# Substitutions in an antibody Fv against a Nostocales DUF433 domain-containing protein

Target, a DUF433 domain-containing protein from Nostocales: MTLKELEQQLLALSPGEKLQAIHLLAQSLGNHWQGIEKTPRVSGGEACIAKTRIPVWVLVEARRLGYSDADLLTSYPTITATDLANAWVYAEAHPDEIELAIERNEVA

Starting Fv, with heavy (HC) and light (LC) chains each numbered sequentially: VH: EVQLVESGGGLVQPGRSLRLSCTASGFIFRFFGMDWVRQAPGKGLEWVAEILASYEGSHTEYAESVKGRFTISRDDSKSIVYLQMNSLRTEDTALYYCTRAVWYYENGYSFILMSVWGKGTTVTVSS VL: DIQMTQSPSSVSASVGDRVTITCRASQSIRDYLNWYQQKPGKAPKLLIYKASSLHSGVPSRFSGSGSGTDFTLTISSLQPEDFASYFCQQALETPWTFGGGTKVEME

The two are predicted to dock like this:
């Protein structure tokens, strides 16, 4: 079953049902975040793009500062568009973690 | 456009000091580590010093040949990395490049990539 | 410290030639090796990272191979803009060390 086959049914959900579906899907992704790793000796154990030292919160903050996906891929030549997409999915599912990381790293 | 512009080079006598600056633009400076690499006239490349991003603790590393004499530092508010060079010797004569470092982590190893380089600033240490 | 030995130190070649440059590490560096191109009076430019991955914008005539201690940079058909010096660099551990360079010059 593909997402295209489900699209009309998902869009027809009530607002409350859509929220429940979002929470269900986010929970199903819980321990299996594709392309994102927390490694104790890498960036203090923060969530990073796998096989890099690039924290998800750094990418989120760059995006808020107006950097496009293309800009980020140019700045980080070892990552792919798929890596960025995985980071964005992770950030959507962990908003409090990302905000805390950004706040901890604000310039005094 | 990403740019690194070094300055502060010049002709100095042995034992004197210079401070090099590298001004960065076109990227969010505080998110990147920075390195200095030098090239003596007609010679190859020699890594000098490194400073990590502030979120990585701004840790520094130095080549053995400059340890104790050179200090790398950064000012994230101005997007500048510095190299303070004290007790200069004739063998420090070189074109000094700053580079932007990015990191790749795999199998317990950190892999550096120097993807952006400045044009360099010349330091000549001579009597 | 990991020593990088690069050969040859220079090569004379013509446009269209296949050029091969080798780099040897004093101990295993797995595939943590980068290649840089440097034209006279210019800063180095990244060509290849992690032994074989082409950096963005690098022509496909450049290729890298090897792992462990022995690495090769190949230019399959030399173009006029490829006359330059080439450097390998181990990226496994500090101090980051470079090979001595190979100057590719017009015959």
């Amino acid at each position: 079953m593909t997402l295209k086959e489900l699209e009309q049914q998902l869009l027809a959900l009530s607002p409350g049902e859509k929220l429940q579906a979002i929470h269900l899907l986010a929970q199903s992704l819980g321990n299996h975040w594709q392309g994102i790793e927390k490694t104790p000796r890498v960036s203090g154990g923060e969530a990073c793009i796998a096989k890099t030292r690039i924290p998800v919160w750094v990418l989120v903050e760059a995006r808020r500062l107006g950097y496009s996906d293309a800009d980020l891929l140019t700045s980080y030549p070892t990552i792919t568009a798929t890596d960025l997409a995985n980071a964005w999915v992770y950030a959507e599912a962990h908003p409090d973690e990302i905000e805390l990381a950004i706040e901890r790293n604000e310039v005094a | 456009e990403v740019q690194l512009v070094e300055s502060g080079g010049g002709l100095v006598q042995p034992g004197r000091s210079l401070r090099l600056s590298c001004t960065a633009s076109g990227f969010i400076f505080r998110f990147f580590g920075m390195d200095w690499v030098r090239q003596a006239p007609g010679k190859g490349l020699e890594w000098v010093a490194e400073i990590l991003a502030s979120y990585e603790g701004s840790h520094t590393e130095y080549a053995e040949s400059v340890k104790g004499r050179f200090t790398i530092s950064r000012d994230d508010s101005k997007s500048i990395v510095y190299l303070q060079m004290n007790s200069l010797r004739t063998e420090d004569t070189a074109l000094y490049y700053c580079t932007r470092a990015v990191w790749y982590y795999e199998n317990g190893y950190s892999f550096i990539l120097m993807s952006v380089w400045g044009k360099g600033t010349t330091v000549t240490v001579s009597s | 410290d990991i020593q990088m030995t690069q050969s040859p130190s220079s090569v004379s070649a013509s446009v269209g030639d296949r050029v091969t440059i080798t780099c040897r590490a004093s101990q295993s560096i797995r595939d943590y090796l980068n290649w840089y191109q440097q034209k006279p009076g210019k800063a180095p430019k990244l060509l290849i990272y992690k032994a074989s991955s082409l950096h963005s914008g690098v022509p496909s005539r450049f290729s890298g191979s090897g792992s462990g201690t022995d690495f090769t940079l190949t230019i399959s058909s030399l173009q006029p803009e490829d006359f330059a010096s080439y450097f390998c660099q181990q990226a496994l551990e500090t101090p980051w060390t470079f090979g001595g360079g190979t100057k590719v010059e017009m015959e």

All structures and binding outcomes here are computed, and none comes from measurement.

## CDR-H1 and the helix around target E61

Round 1 combines HC F27A, R30N and L113M. Next to the starting design, the first parent, this variant is predicted to bind far worse. In the parent, HC F27 grazes target Y67, HC R30 forms a salt bridge with target E61, and HC L113 rests on target P77. The variant cannot be placed reliably on the target, and the loss cannot be assigned to any one substitution.

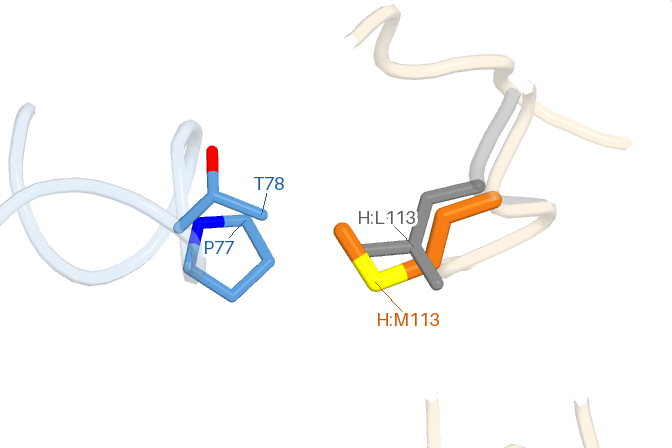
HC L113M beside target P77 and T78, with the old side chain gray, the new one orange and target residues blue. The close-ups each come from a single predicted structure, whose polar contacts are dashed; the description keeps to bonds found in a majority of the models.

Under HC R30N alone, in round 2, predicted affinity goes down. The new pose is uncertain, but asparagine is shorter than arginine and uncharged, so losing the salt bridge to target E61 is the likely cause. The drop is smaller than in round 1, suggesting that the other substitutions there add to the cost.

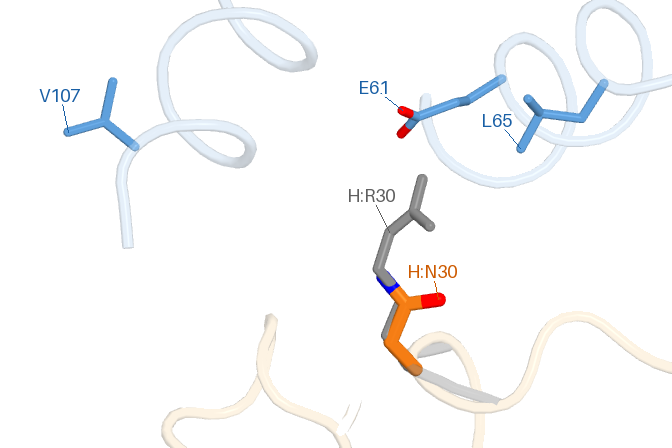
HC R30N with target E61, L65 and V107.

The HC F31I form, in round 3, is expected to grip the target far less tightly. HC F31 lies against target W57, V58, E61 and A62, whereas the variant has no dependable pose. A branched aliphatic side chain may fit this helical face less well than a flat ring. The starting design remains the parent.

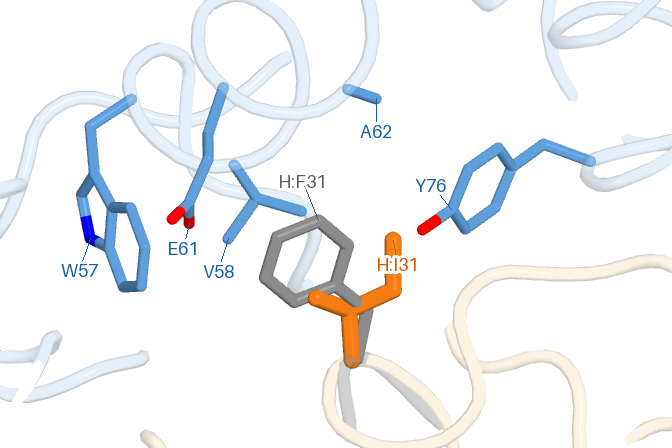
HC F31I with target W57, V58, E61 and A62.

## CDR-H3 and CDR-H2 at target T78 and R53

Round 4 introduces HC F111W, predicted to bind more tightly than the parent. HC F111 has no persistent target contact, but the larger tryptophan reaches target T78. Nearby, HC Y104 gains a hydrogen bond to target T78 and HC E106 meets target K51, while HC Y105 loses its packing against target T52. The added reach and these adjustments plausibly explain the gain, and the variant becomes the parent.

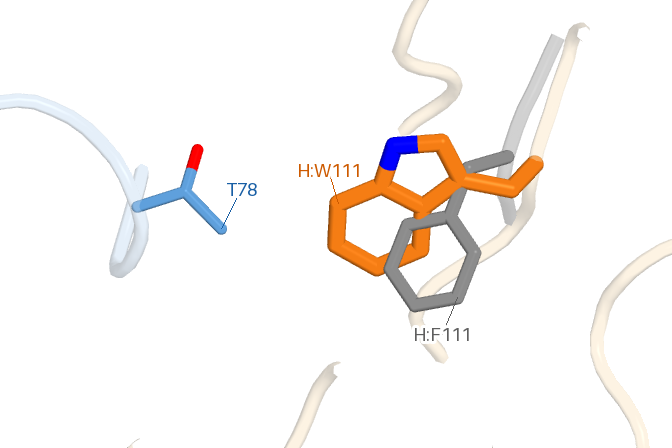
HC F111W with target T78.

If HC Y55W, Y104A and Y105L are made together, as in round 5, binding is expected to be far poorer. In the parent, HC Y55 covers target P55, W57 and V58, and HC Y104 contacts target T52 and T78. HC Y105 lies against target V42 and R53 and pairs its backbone with target K51 and T52. No reliable pose emerges for the variant. At least one of these tyrosines appears important to the fit, and all are retained.

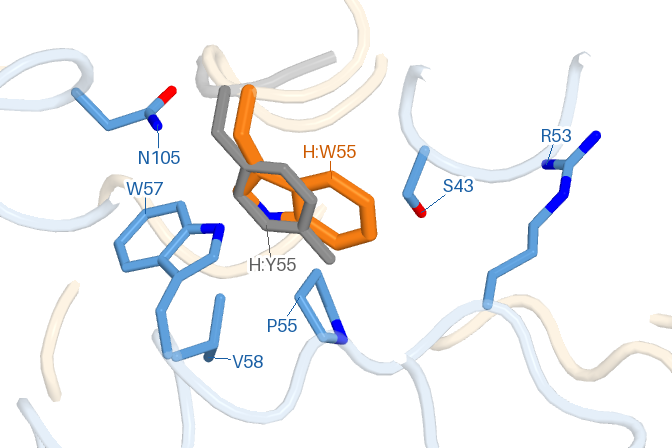
HC Y55W with target R53, P55, W57 and V58.

Round 6 brings HC A101S, W103Y and S110N, and this variant is predicted to bind about as well as the parent. HC position 101 makes no lasting target contact either way. HC Y103 lies against target R53 as the tryptophan does, and HC N110 preserves the serine's hydrogen bond to that arginine. This conserved chemistry may explain the tolerance, although HC Y105 loses its backbone bond to target K51. The parent is kept.

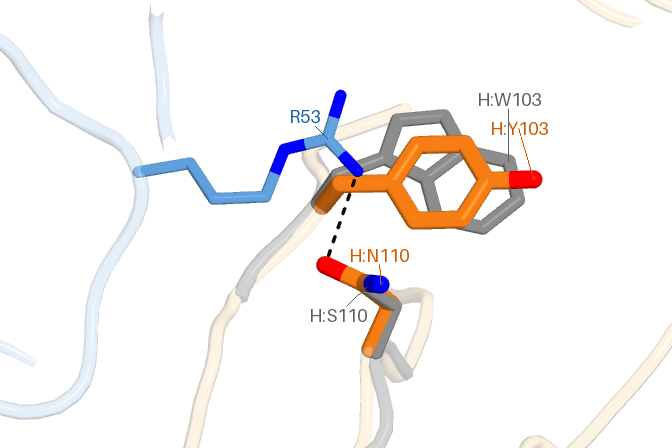
HC S110N and W103Y with target R53.

With HC E56D, in round 7, computed affinity falls. Both acids form a salt bridge with target R53, so the contacts alone do not explain the decline. Aspartate is shorter by a methylene and may meet the arginine with poorer geometry. HC E56 stays.

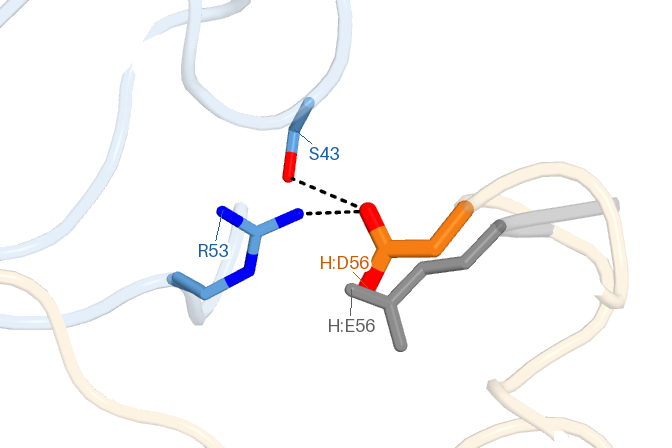
HC E56D with target S43 and R53.

## Target Y76, P77 and the E61 helix

In round 8, the HC L113I form is modelled as gripping the target more tightly. Both isomers sit against target P77, but isoleucine branches nearer the backbone and may suit the proline ring better. LC Y49 also gains packing against target P77, while HC Y104 loses its hydrogen bond to target T78. The new parent carries HC F111W and L113I.

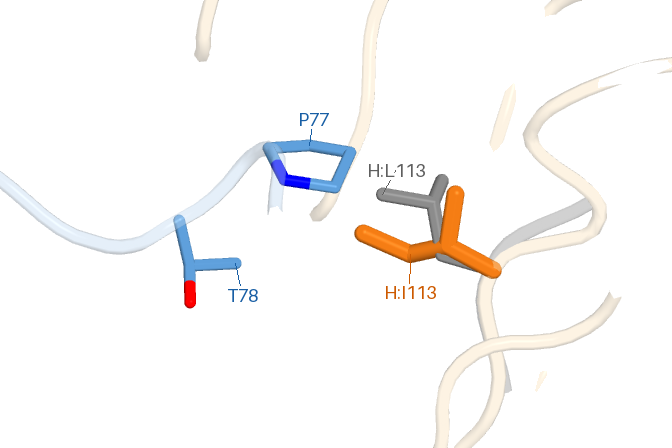
HC L113I with target P77 and T78.

Round 9 tests HC F31H, whose predicted binding is about the same as the parent's. Histidine keeps the contacts with target V58, E61 and A62, gives up target W57, and adds a hydrogen bond to target E61. HC Y55 also loses its bond to the backbone of target R53. Unlike isoleucine, histidine preserves a flat ring, and its polar contact may offset the losses. The parent is unchanged.

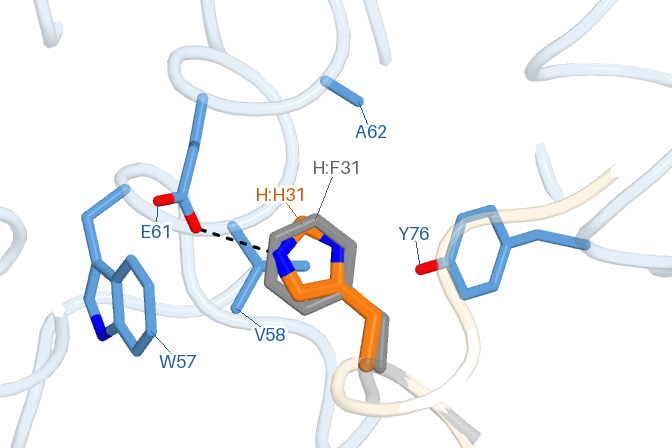
HC F31H with target W57, V58, E61 and A62.

If HC V102Q is made, as in round 10, predicted binding is far poorer. Glutamine still contacts target Y76, as valine does. HC R100 gains a hydrogen bond to the backbone of target S75 and HC Y104 gains one to target T78, while HC S110 loses its bond to target R53. A longer, polar side chain is probably costly where compact valine meets the aromatic ring, despite the added bonds. HC V102 is retained.

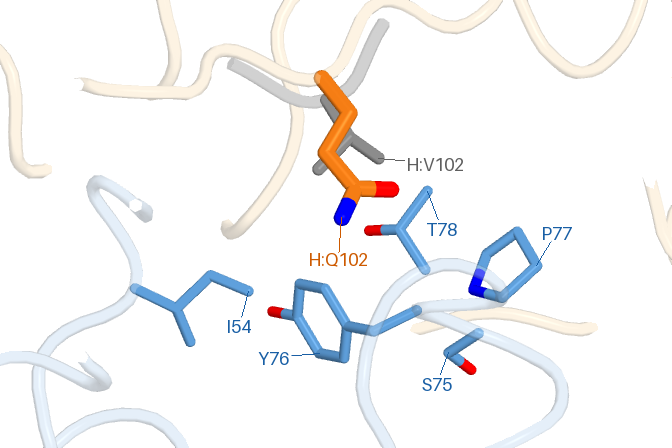
HC V102Q with target I54, S75, Y76, P77 and T78.

Round 11 joins HC V102Q with LC Y49V and H55Q. Compared with the parent, this variant is predicted to bind far worse. HC Q102 now bonds to the backbone of target S75 instead of resting on target Y76. LC V49 loses the tyrosine's hydrogen bond to the target P77 backbone and only skims target T78, and LC Q55 has just a glancing contact with target P77. HC V102Q is very costly alone, so the light-chain contribution is unclear. The set is not adopted.

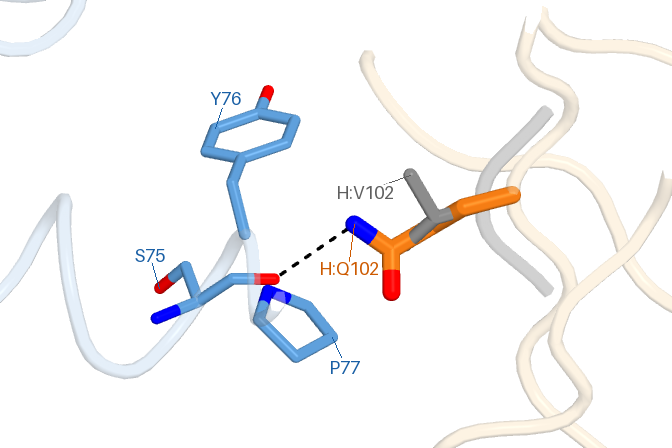
HC V102Q with target S75, Y76 and P77.

## The surroundings of target P77, E61 and R53

Under HC S115A, in round 12, predicted affinity holds steady. Both small side chains only brush target P77, suggesting that the hydroxyl contributes little here. The parent keeps its serine.

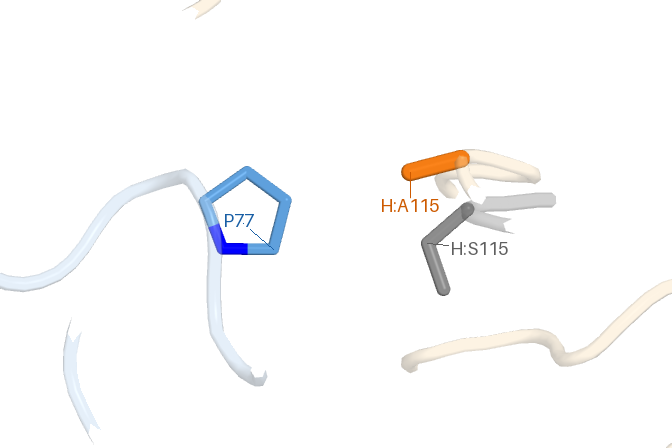
HC S115A with target P77.

The LC H55Q form, in round 13, is expected to hold the target about as tightly as the parent. Glutamine lies against target P77 as histidine does, so this contact seems not to require a ring. The substitution is not carried forward.

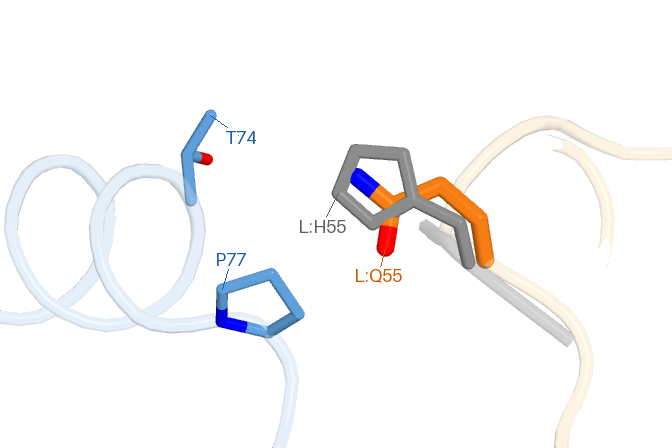
LC H55Q with target T74 and P77.

Round 14 combines HC F31H, HC W103Y and LC Y49V, for binding predicted to be tighter than the parent's. HC H31 again trades contact with target W57 for a hydrogen bond to target E61. HC Y103 stays against target R53 and adds a backbone-to-backbone hydrogen bond with it. LC V49 gives up the bond to target P77 and only grazes that proline and target T78. Packing is also lost between HC F32 and target S75, HC Y104 and target T78, and HC Y105 and target R53. The new bonds may outweigh these losses, but no substitution can be credited individually, and HC F31H alone is neutral. All three are kept.

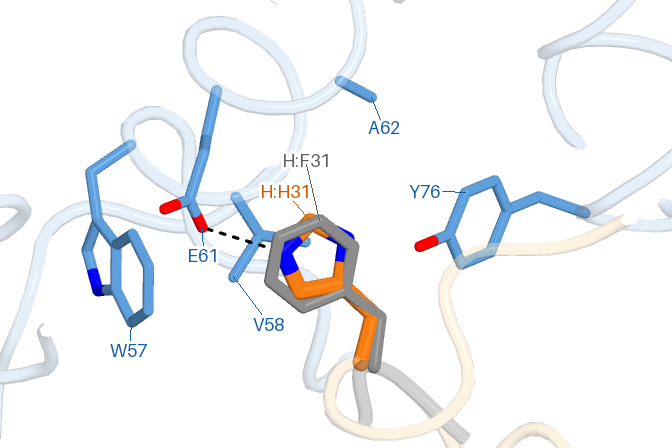
HC F31H with target W57, V58, E61, A62 and Y76.

## The interface as a whole

The round 14 variant is the best overall and is predicted to bind far better than the start, with a confidently modelled interface. It carries HC F31H, W103Y, F111W and L113I, plus LC Y49V.

Final Fv: VH: EVQLVESGGGLVQPGRSLRLSCTASGFIFRHFGMDWVRQAPGKGLEWVAEILASYEGSHTEYAESVKGRFTISRDDSKSIVYLQMNSLRTEDTALYYCTRAVYYYENGYSWIIMSVWGKGTTVTVSS VL: DIQMTQSPSSVSASVGDRVTITCRASQSIRDYLNWYQQKPGKAPKLLIVKASSLHSGVPSRFSGSGSGTDFTLTISSLQPEDFASYFCQQALETPWTFGGGTKVEME

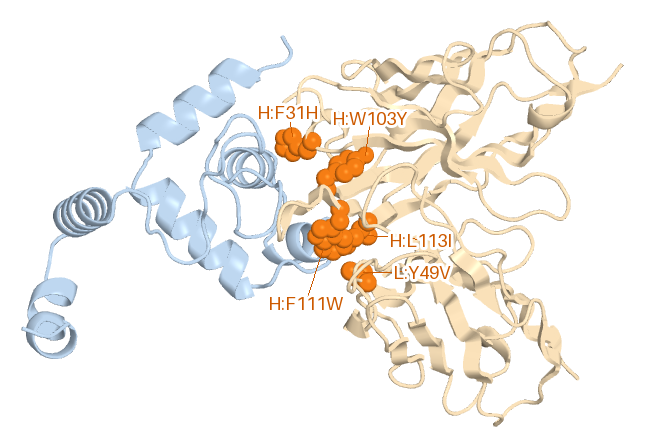
The final complex, with the target pale blue, the binder pale orange and side chains that differ from the start as orange spheres.

At the target E61 helix, the predictions favor arginine at HC 30 and a flat ring, phenylalanine or histidine, at HC 31. Around target R53, they favor glutamate at HC 56 and accept tryptophan or tyrosine at HC 103 and a small hydrogen-bonding residue at HC 110. HC Y55, Y104 and Y105, tested only together, are best preserved.

At target Y76 and P77, compact hydrophobic residues are preferred: valine at HC 102 and isoleucine at HC 113. Tryptophan is favored at HC 111, although its contact with target T78 is not evident in the final model. HC 115 and LC 55 tolerate the modest changes tried. The predictions argue against removing the charge at HC 30, shortening the acid at HC 56, replacing the HC 31 ring with a branched chain, or placing a longer polar residue at HC 102.